# Side-chain preferences of an antibody against L-fucose mutarotase

A phenylalanine on a helix, flanked by charged side chains, was the most distinctive residue of the site studied on L-fucose mutarotase from Histophilus somni. The binder was an antibody Fv, and each mutant was made from the current lead and compared with it. All structures and changes in binding came from computation, and none was measured.

Target sequence: MLKGIHPAISPDLLKILAEMGHGDELVLSDAHFPAHQLHHKVVRADGISINSLLTGIAPLFEFDTYTEAPLIMMQAVEGDSLDPAVEQSYLQTIKSAVGNVPKLARMDRFAFYERAKQAYAVVITGETAKYGNIIIKKGVTPVK

Starting antibody: VH: QITLKESGPTLVKPTQTLTLTCTFSGFILNNAMMAISWIRQPPGKALEWLASIYYDDDKAYNPSLKSRLTVTKDTSKNQVVLTMTNMDPVDTATYYCARSEGTYFDYWGQGTLVTVSS VL: DIQMTQSPSSLSTSVGDRVTITCRASQDIEKFLAWYQQKPGKAPKLLIYDATKLQSGVASRFSGSGSGTDFTFTISSLQPEDVATYFCQQSVLSPKTFGQGTKLEIK

The two are predicted to dock like this:
Amino acid sequence: MLKGIHPAISPDLLKILAEMGHGDELVLSDAHFPAHQLHHKVVRADGISINSLLTGIAPLFEFDTYTEAPLIMMQAVEGDSLDPAVEQSYLQTIKSAVGNVPKLARMDRFAFYERAKQAYAVVITGETAKYGNIIIKKGVTPVK
Amino acid sequence: QITLKESGPTLVKPTQTLTLTCTFSGFILNNAMMAISWIRQPPGKALEWLASIYYDDDKAYNPSLKSRLTVTKDTSKNQVVLTMTNMDPVDTATYYCARSEGTYFDYWGQGTLVTVSS
Amino acid sequence: DIQMTQSPSSLSTSVGDRVTITCRASQDIEKFLAWYQQKPGKAPKLLIYDATKLQSGVASRFSGSGSGTDFTFTISSLQPEDVATYFCQQSVLSPKTFGQGTKLEIK
Repeated sequence: MLKGIHPAISPDLLKILAEMGHGDELVLSDAHFPAHQLHHKVVRADGISINSLLTGIAPLFEFDTYTEAPLIMMQAVEGDSLDPAVEQSYLQTIKSAVGNVPKLARMDRFAFYERAKQAYAVVITGETAKYGNIIIKKGVTPVK
Repeated sequence: QITLKESGPTLVKPTQTLTLTCTFSGFILNNAMMAISWIRQPPGKALEWLASIYYDDDKAYNPSLKSRLTVTKDTSKNQVVLTMTNMDPVDTATYYCARSEGTYFDYWGQGTLVTVSS
Repeated sequence: DIQMTQSPSSLSTSVGDRVTITCRASQDIEKFLAWYQQKPGKAPKLLIYDATKLQSGVASRFSGSGSGTDFTFTISSLQPEDVATYFCQQSVLSPKTFGQGTKLEIK
């Protein structure tokens, strides 16, 4: 374990976060997401919630400012809904780390899957919230 | 060769329940990007998406009609069934089943005209 | 719901002419747009997907362009067999929605 790196971030995930360039996207998927069918680069985070991963990732990750929505979640179907607390917790975690809330957009299931196929990588997690998947888009890290 | 065919009644009375069967061949629902959908077209009007059923048996319904729609599948028979309750003359349309592999409908059945009248 | 508005609603032109049909989405749909051809009494046929990509087996005279909210469908040289209704469809959000169609006829 490294100082300043959250325990939820595996060495493989840390490598991915460092490799990603401006505009690259990372999928944090729920436990049911068909990650291995959709993408060749899958990192497993079994038993870890997306909110726990975001707690570790957000301090390391510059969210893109050149797009309308650097955060994308999957649209719930009628009669099913994402618990509003799940989205709120993701946004609060990001706000606590970066000082603002990036814009969030929703996509239909297959549109989300197409976006996931083009991502830099997919992290399949232990998240159990239905429609709790989120795509995050990397911006330019400021040099200080 | 990929085909889909709709079957069921062509005339129903108001308040009756419509049941349509889509029988497909030339493919199986075996990956995460596959779905069978029901889409209708009233005479001279735009197409309207009704419902989708995914390979994993998850379902999506048009919110405006969700209380009236049920979609199910029988993978062993290559069939998808749409049930629509409380039919009304405004529901008169050609009903299509269509396949998607991805976000678009790449194969369609020939459609079946369902007329709702007293 | 995302509204899809096509223009024109009908078009009459000559064999060999260039045909242009437009589709406007009520909000940004990125490139999640398809174009379909529907002949009278027949099911729709997918021509263009992802706004610009030609479906397998579709003639190269058909093309699509655009992203965001404004999209264009083009037939470079109209053929007699192209008489049909053409319509667009967005798939970025549920419910999936279709344009009202453009009826294409030959003079």

Numbering is sequential along each chain. Antibody residues are labelled heavy or light, and residues without a chain label belong to the target.

In the starting model, heavy Ala35, Tyr54 and Thr103 surrounded the target's Phe110. Salt bridges bordered this patch, joining heavy Asp56 and Asp58 to Arg109, light Glu30 to Arg115, and light Lys96 to Asp108.

## 1. Replacements in CDR-H1 and CDR-H2

The first mutant was heavy Ala32→Gln/Ala35→Trp/Tyr54→Thr. Heavy Ala32 had touched Pro34 and hydrogen-bonded through its backbone to Gln37, heavy Ala35 had met Phe110, and heavy Tyr54 had covered Arg109 and Phe110. The mutant came out behind in the prediction. The antibody adopted another pose, with heavy Gln32 against Leu91, heavy Trp35 against Pro84 and Gln88, and heavy Thr54 lacking a steady partner. Added bulk and a lost ring may together have spoiled the fit around Phe110.

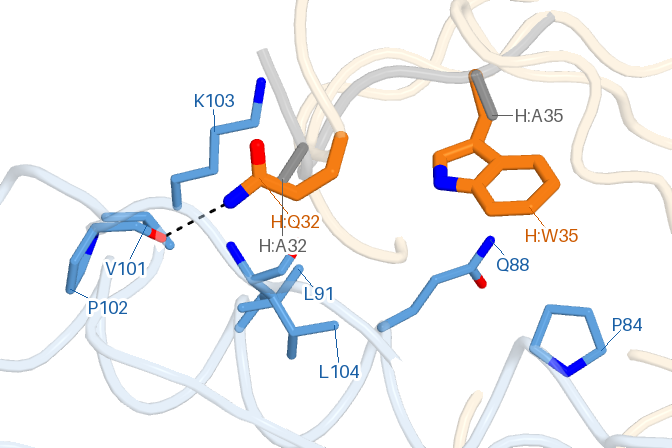
Heavy Ala32→Gln/Ala35→Trp near Pro84, Gln88 and Leu91, with the old binder laid onto the new pose, old side chains gray, new ones orange and target residues blue. Only one of the repeated predictions is pictured each time, with dashes for its possible hydrogen bonds; only those that persist from model to model count as bonds in the text.

## 2. Heavy 34 and light 94

Heavy Met34→Leu/light Ser94→Thr altered a methionine that grazed Phe110 and a serine whose backbone bonded to Gln75. The pair was predicted to diminish binding. Light Thr94 added a hydrogen bond to Asp108, but heavy Ala60 left Val77 and light Phe32 left Met107. The lost packing may have outweighed the new bond.

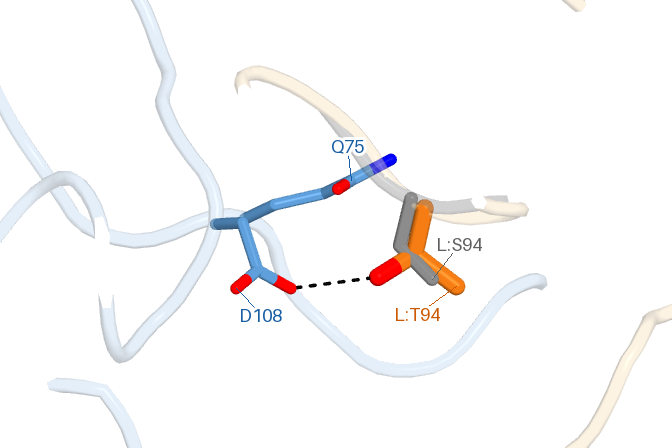
Light Ser94→Thr beside Gln75 and Asp108.

## 3. Heavy 30 with light 30 and 96

In heavy Asn30→Ser/light Glu30→Arg/light Lys96→Pro, the asparagine had lacked a steady contact, whereas the light residues had paired with Arg115 and Asp108, respectively. The predicted loss was large, and no reliable pose emerged. Both salt bridges were presumably forfeited, since arginine would repel Arg115 and proline offers Asp108 no charge.

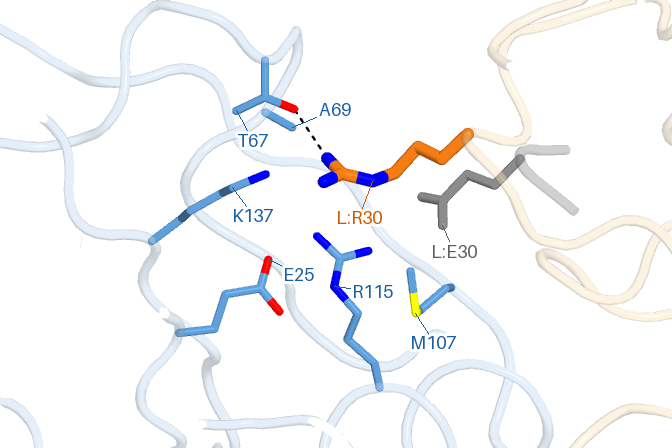
Light Glu30→Arg with Met107, Arg115 and Lys137.

## 4. Heavy 34 and light 93

Heavy Met34→Val/light Leu93→Gln changed the methionine at the margin of Phe110 and a leucine resting on Gln75 and Arg106. This mutant was expected to reduce affinity sharply. Its placement was uncertain, leaving no contacts to explain the result, although a polar glutamine may have substituted poorly for leucine's nonpolar surface.

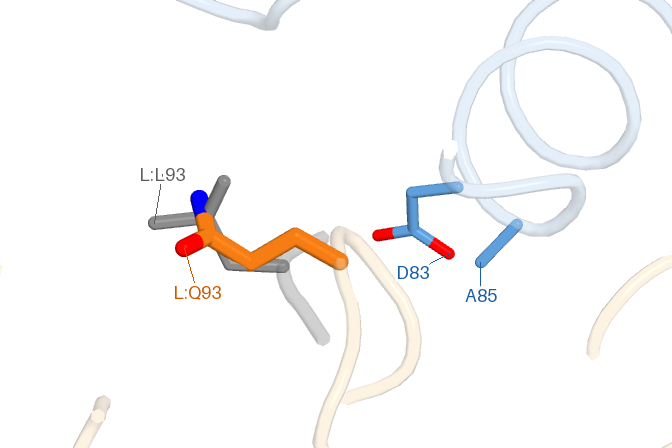
Light Leu93→Gln near Asp83 and Ala85, with the old binder laid onto the new pose.

## 5. Position 32 of both chains

Heavy Ala32→Ile/light Phe32→Ile replaced the alanine beside Pro34 and Gln37 and the ring lying on Met107 and Ala111. The mutant fell far behind in the prediction and could not be placed with confidence. A branched isoleucine may have failed to reproduce the flat aromatic face, but neither replacement was tested alone.

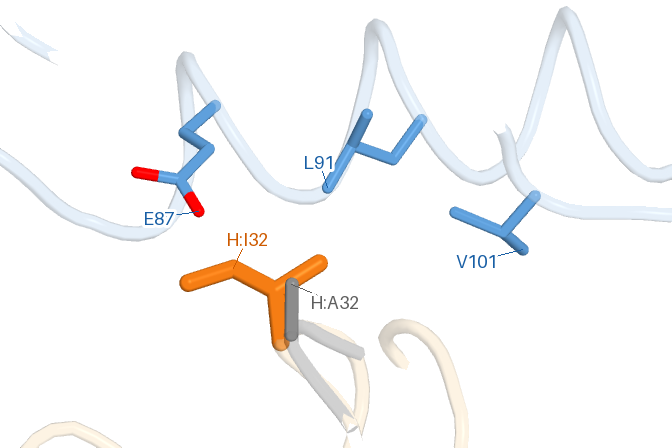
Heavy Ala32→Ile near Glu87, Leu91 and Val101, with the old binder laid onto the new pose.

## 6. Arginines in CDR-H2 and CDR-L3

Before heavy Asp56→Arg/light Ser94→Arg, the aspartate had formed a salt bridge with Arg109 and the serine backbone had bonded to Gln75. A large predicted loss followed, without a dependable pose. Turning a partner of Arg109 into a like charge was a plausible cause, as was crowding near Gln75.

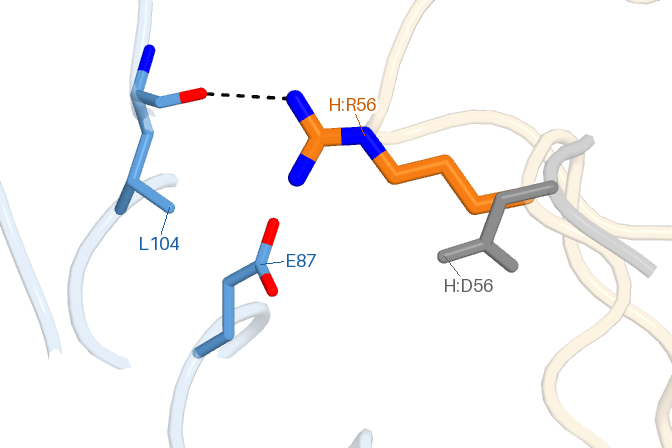
Heavy Asp56→Arg near Glu87 and Leu104, with the old binder laid onto the new pose.

## 7. Amides at heavy 54 and light 96

Heavy Tyr54→Gln/light Lys96→Asn exchanged the ring over Arg109 and Phe110 and the charge paired with Asp108. Binding was predicted to diminish greatly. The pose was unresolved, but neutral amides probably supplied neither the tyrosine's broad surface nor the lysine's reach.

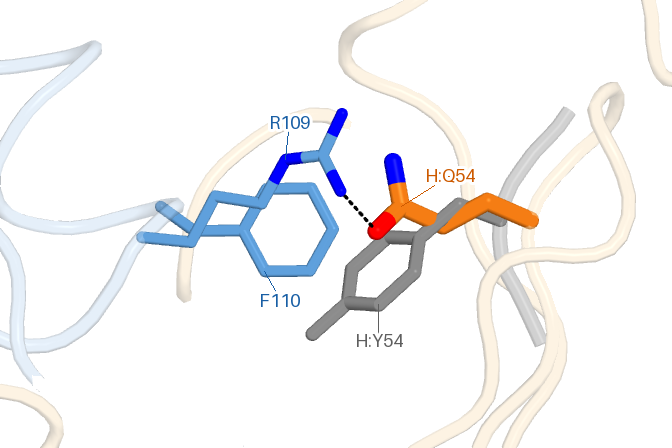
Heavy Tyr54→Gln beside Arg109 and Phe110.

## 8. Heavy 32 and light 96

Heavy Ala32→Val/light Lys96→Tyr involved the alanine at Pro34 and Gln37 and the lysine bridging to Asp108. The combination was expected to reduce affinity. Heavy Val32 lay against Pro34 and Gln37 without the backbone bond, and light Tyr96 hydrogen-bonded to Asp108. Light Ser94 lost its bond to Gln75 and light Asp50 approached the like-charged Glu114, either of which could have contributed.

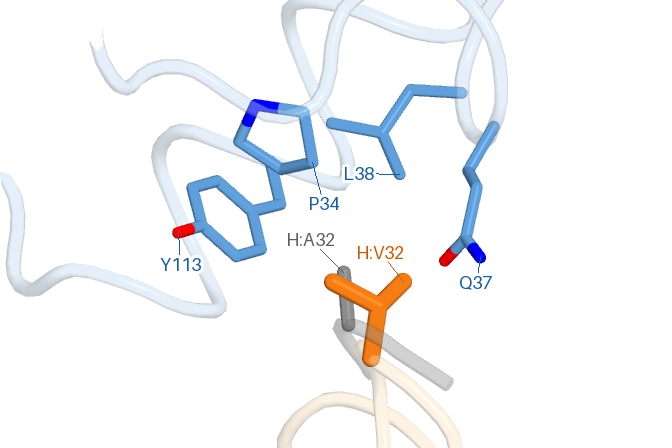
Heavy Ala32→Val among Pro34, Gln37, Leu38 and Tyr113.

## 9. Small residues of CDR-H3

Heavy Ser100→Thr/Gly102→Ser enlarged two residues that had only brushed Phe110, the glycine also skirting Glu114. The mutant was predicted to boost binding and became the current lead, so both replacements were carried forward. Heavy Thr100 now packed against Phe110, and heavy Ser102 hydrogen-bonded to Glu114. An extra methyl and a new hydroxyl apparently suited the ring and the carboxylate without disturbing other contacts, though their shares could not be separated.

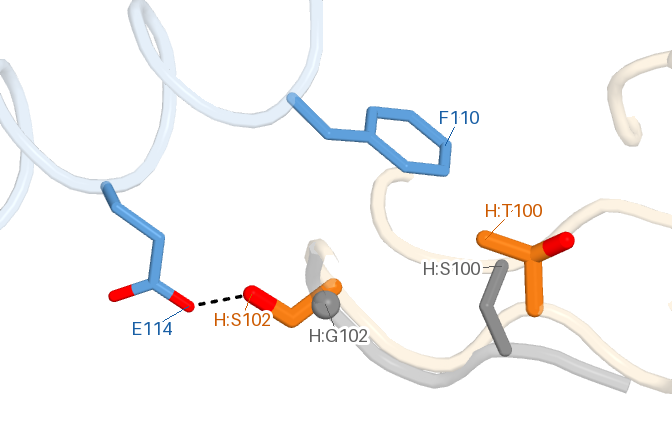
Heavy Ser100→Thr/Gly102→Ser beside Phe110 and Glu114.

## 10. Heavy 34 with light 94 and 96

Heavy Met34→Leu/light Ser94→Thr/light Lys96→Tyr changed residues that had, respectively, grazed Phe110, bonded to Gln75 and paired with Asp108. Predicted binding was essentially unchanged, and the lead was retained. Light Thr94 made a further hydrogen bond to Gln75, and light Tyr96 both bonded to and lay against Asp108. These additions may have offset the missing salt bridge and lost packing on Glu78 and Met107.

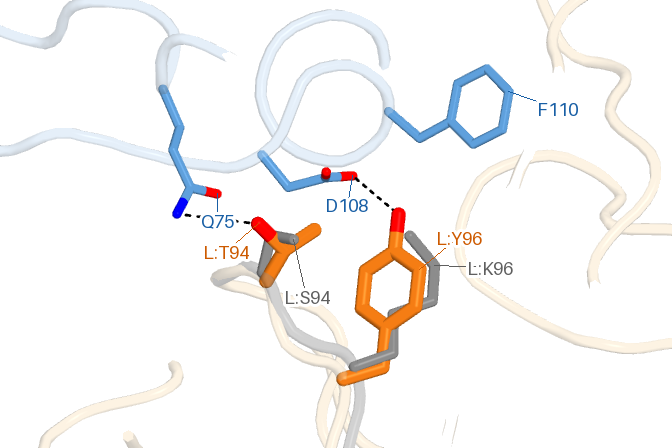
Light Ser94→Thr/Lys96→Tyr with Gln75, Asp108 and Phe110.

## 11. Heavy 54 and 102 with light 96

Heavy Tyr54→Val/heavy Ser102→Tyr/light Lys96→Asn altered the ring on Arg109 and Phe110, the hydroxyl at Glu114 and the charge at Asp108. The mutant came out far behind in the prediction, with no trustworthy pose. As in mutant 7, shortening heavy 54 and light 96 together probably removed important contacts, and heavy Tyr102 may also have been too bulky.

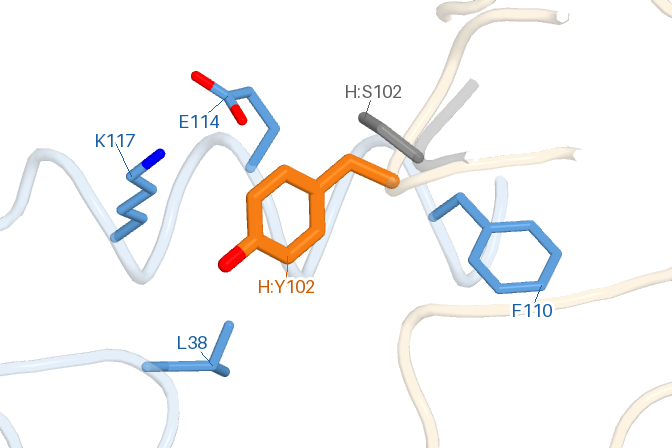
Heavy Ser102→Tyr with Leu38, Phe110, Glu114 and Lys117.

## 12. Heavy 33 and 102 with light 92

The next mutant was heavy Met33→Gly/heavy Ser102→Gly/light Val92→Leu. The methionine had spanned Leu38, Tyr113 and Glu114, the serine had bonded to Glu114, and the valine had shared a backbone hydrogen bond with Asp108. The predicted loss was slight. Both glycines made only marginal contact, but light Leu92 kept its backbone bond and reached Met107, while heavy Ala32 settled against Gln37, Leu38 and Tyr113. This new packing probably compensated in part.

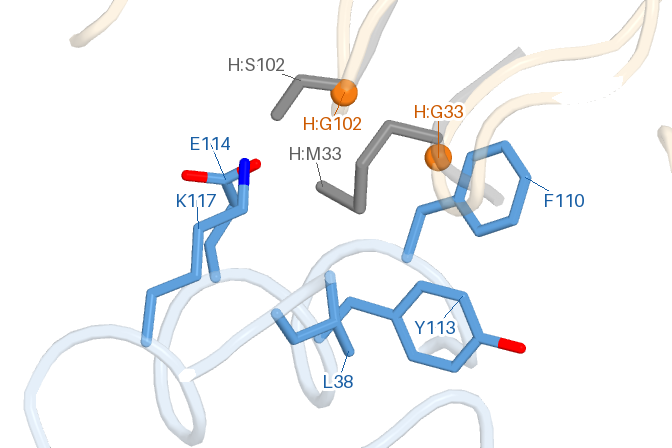
Heavy Met33→Gly/Ser102→Gly near Leu38, Phe110, Tyr113 and Glu114.

## 13. Heavy 32 and light 94

Heavy Ala32→Val/light Ser94→Thr introduced branching where the alanine had met Pro34 and Gln37 and the serine had bonded to Gln75. The mutant drew level in the prediction and was not adopted. Heavy Val32 touched Pro34, Gln37 and Leu38, and light Thr94 added a bond to Asp108. Losing the backbone bond to Gln37 may have cancelled these additions.

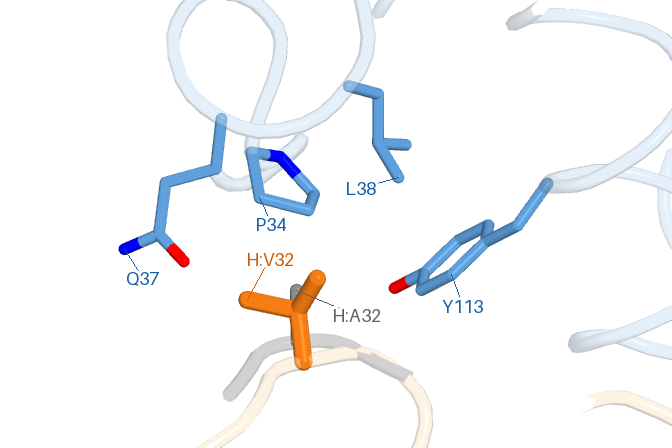
Heavy Ala32→Val with Pro34, Gln37, Leu38 and Tyr113.

## 14. Heavy 32 and 35 with light 93

Heavy Ala32→His/heavy Ala35→Ile/light Leu93→Thr replaced residues resting on Pro34, Phe110 and Gln75, respectively. The set was expected to reduce affinity. Heavy Ile35 still met Phe110, but heavy His32 had no persistent partner and light Thr93 scarcely reached the target. Poorer packing at these flanking positions was a likely reason.

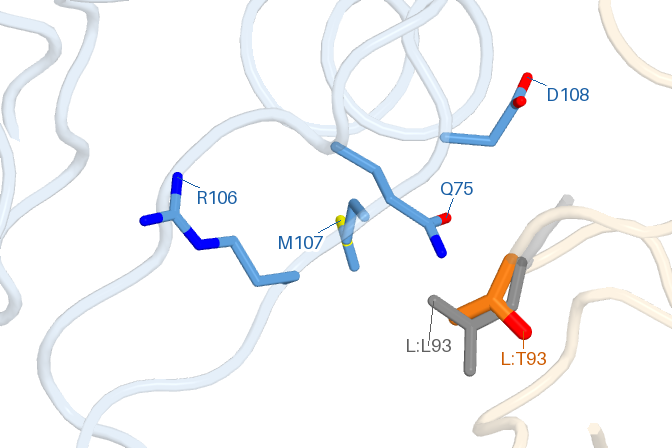
Light Leu93→Thr near Gln75, Arg106, Met107 and Asp108.

## 15. Light 94 and 96

Light Ser94→Thr/Lys96→Tyr revisited the partners of Gln75 and Asp108. It came out behind in the prediction. The new residues made the same contacts as in mutant 10, but heavy Asp58 lost Lys130, heavy Thr103 lost Ala111, and light Asp50 neared Glu114. Because mutant 10 differed only in carrying heavy Leu34, that leucine appeared helpful in this setting.

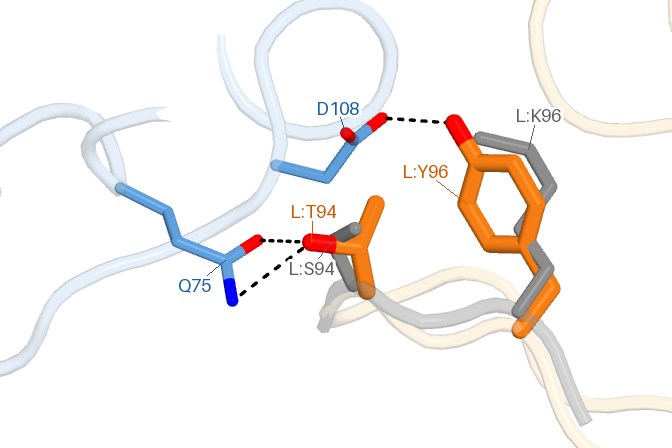
Light Ser94→Thr/Lys96→Tyr beside Gln75 and Asp108.

## 16. Aromatic replacements in both chains

Heavy Met34→Trp/heavy Tyr54→Trp/light Val92→Phe enlarged the methionine bordering Phe110, the ring on Arg109 and Phe110, and the valine bonded to the Asp108 backbone. The result was a predicted loss. The tryptophans preserved their predecessors' contacts and light Phe92 reached Met107, but light Phe32 left Met107 and Glu114, and heavy Thr103 left Ala111. The larger rings may have displaced their neighbours.

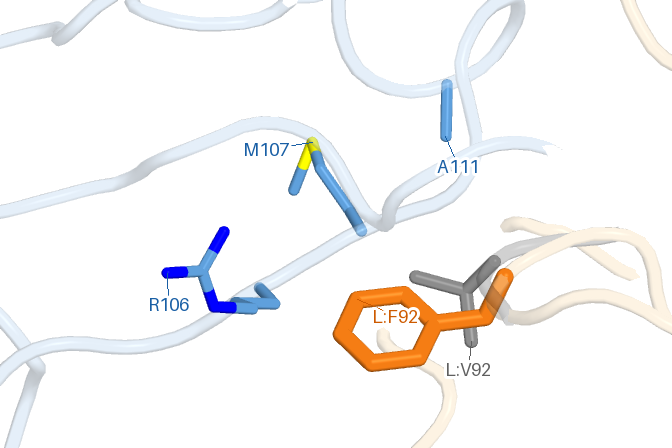
Light Val92→Phe with Arg106, Met107 and Ala111.

## 17. Heavy 32 and 34 with light 94

Heavy Ala32→Val/heavy Met34→Leu/light Ser94→Thr changed the alanine at Pro34 and Gln37, the methionine near Phe110 and the serine at Gln75. The mutant came out slightly ahead in the prediction, and all three replacements passed into the current lead. Heavy Val32 lay on Pro34 and Gln37, and light Thr94 bonded to Gln75 and Asp108. Only heavy Leu34 distinguished it from mutant 13, yet that residue hardly touched Phe110. Its benefit was perhaps indirect and dependent on context, given the predicted loss in mutant 2.

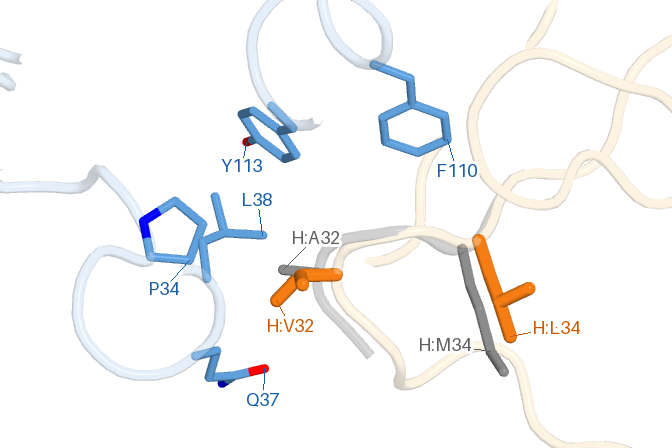
Heavy Ala32→Val/Met34→Leu near Pro34, Gln37 and Phe110.

## 18. Heavy 104 with light 52 and 96

In heavy Tyr104→Lys/light Thr52→Ser/light Lys96→Tyr, only light Lys96 had held a steady contact, its salt bridge to Asp108. The mutant was expected to enhance affinity and became the current lead. Light Tyr96 packed against Asp108 and hydrogen-bonded to it, light Thr94 exchanged its bond to Asp108 for another to Gln75, and light Leu93 gained Gln75 and Met107. Heavy Lys104 and light Ser52 made no steady contact. Since light Tyr96 had given no predicted gain in earlier combinations, it probably depended on the accompanying replacements, or they supplied the benefit themselves; the contacts did not settle which.

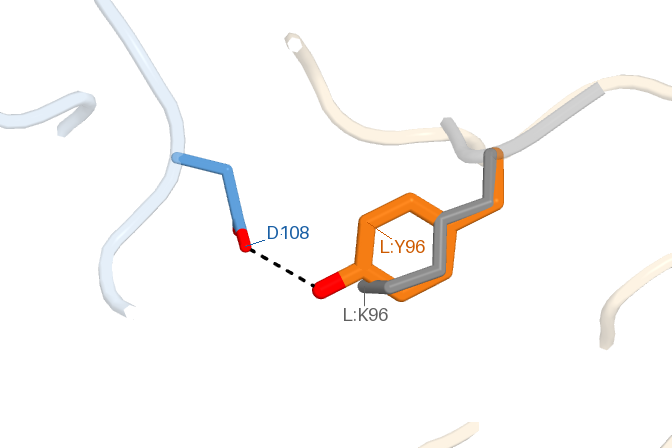
Light Lys96→Tyr beside Asp108.

## The resulting antibody and the preferences of the site

Mutant 18 was the best design overall, with a confidently modelled interface and a large predicted gain over the start. It carried heavy Ala32→Val/Met34→Leu/Ser100→Thr/Gly102→Ser/Tyr104→Lys and light Thr52→Ser/Ser94→Thr/Lys96→Tyr.

Final antibody: VH: QITLKESGPTLVKPTQTLTLTCTFSGFILNNVMLAISWIRQPPGKALEWLASIYYDDDKAYNPSLKSRLTVTKDTSKNQVVLTMTNMDPVDTATYYCARTESTKFDYWGQGTLVTVSS VL: DIQMTQSPSSLSTSVGDRVTITCRASQDIEKFLAWYQQKPGKAPKLLIYDASKLQSGVASRFSGSGSGTDFTFTISSLQPEDVATYFCQQSVLTPYTFGQGTKLEIK

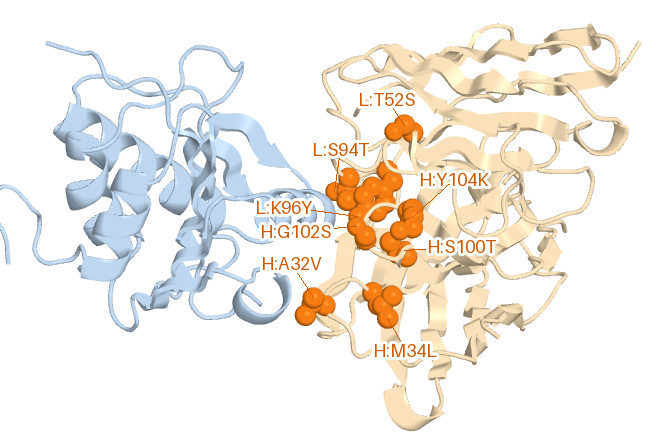
The whole final complex, with the target pale blue, the binder pale orange and side chains that differ from the start as orange spheres.

The predictions favored enclosing Phe110 with an aromatic ring at heavy 54 and compact side chains at heavy 35, 100 and 103. Around this core they favored complementary polar groups: aspartates at heavy 56 and 58 for Arg109, glutamate at light 30 for Arg115, and a small hydroxyl at heavy 102 for Glu114. Asp108 was best served by the backbone of light 92 and a long hydrogen-bond donor at light 96, either lysine or, in a suitable background, tyrosine. Nonpolar packing from heavy Val32 and Met33 and light Phe32 and Leu93 completed the rim, with light Thr94 bonding to Gln75.

The combinations that fared poorly in the predictions put positive charges opposite the target's arginines, shortened heavy 54 and light 96 together, made light 93 polar, removed the ring at light 32, or introduced several large rings at once. Because replacements were always tested in groups, these preferences remained inferences, but overall the predictions favored small additions that preserved the packing around Phe110.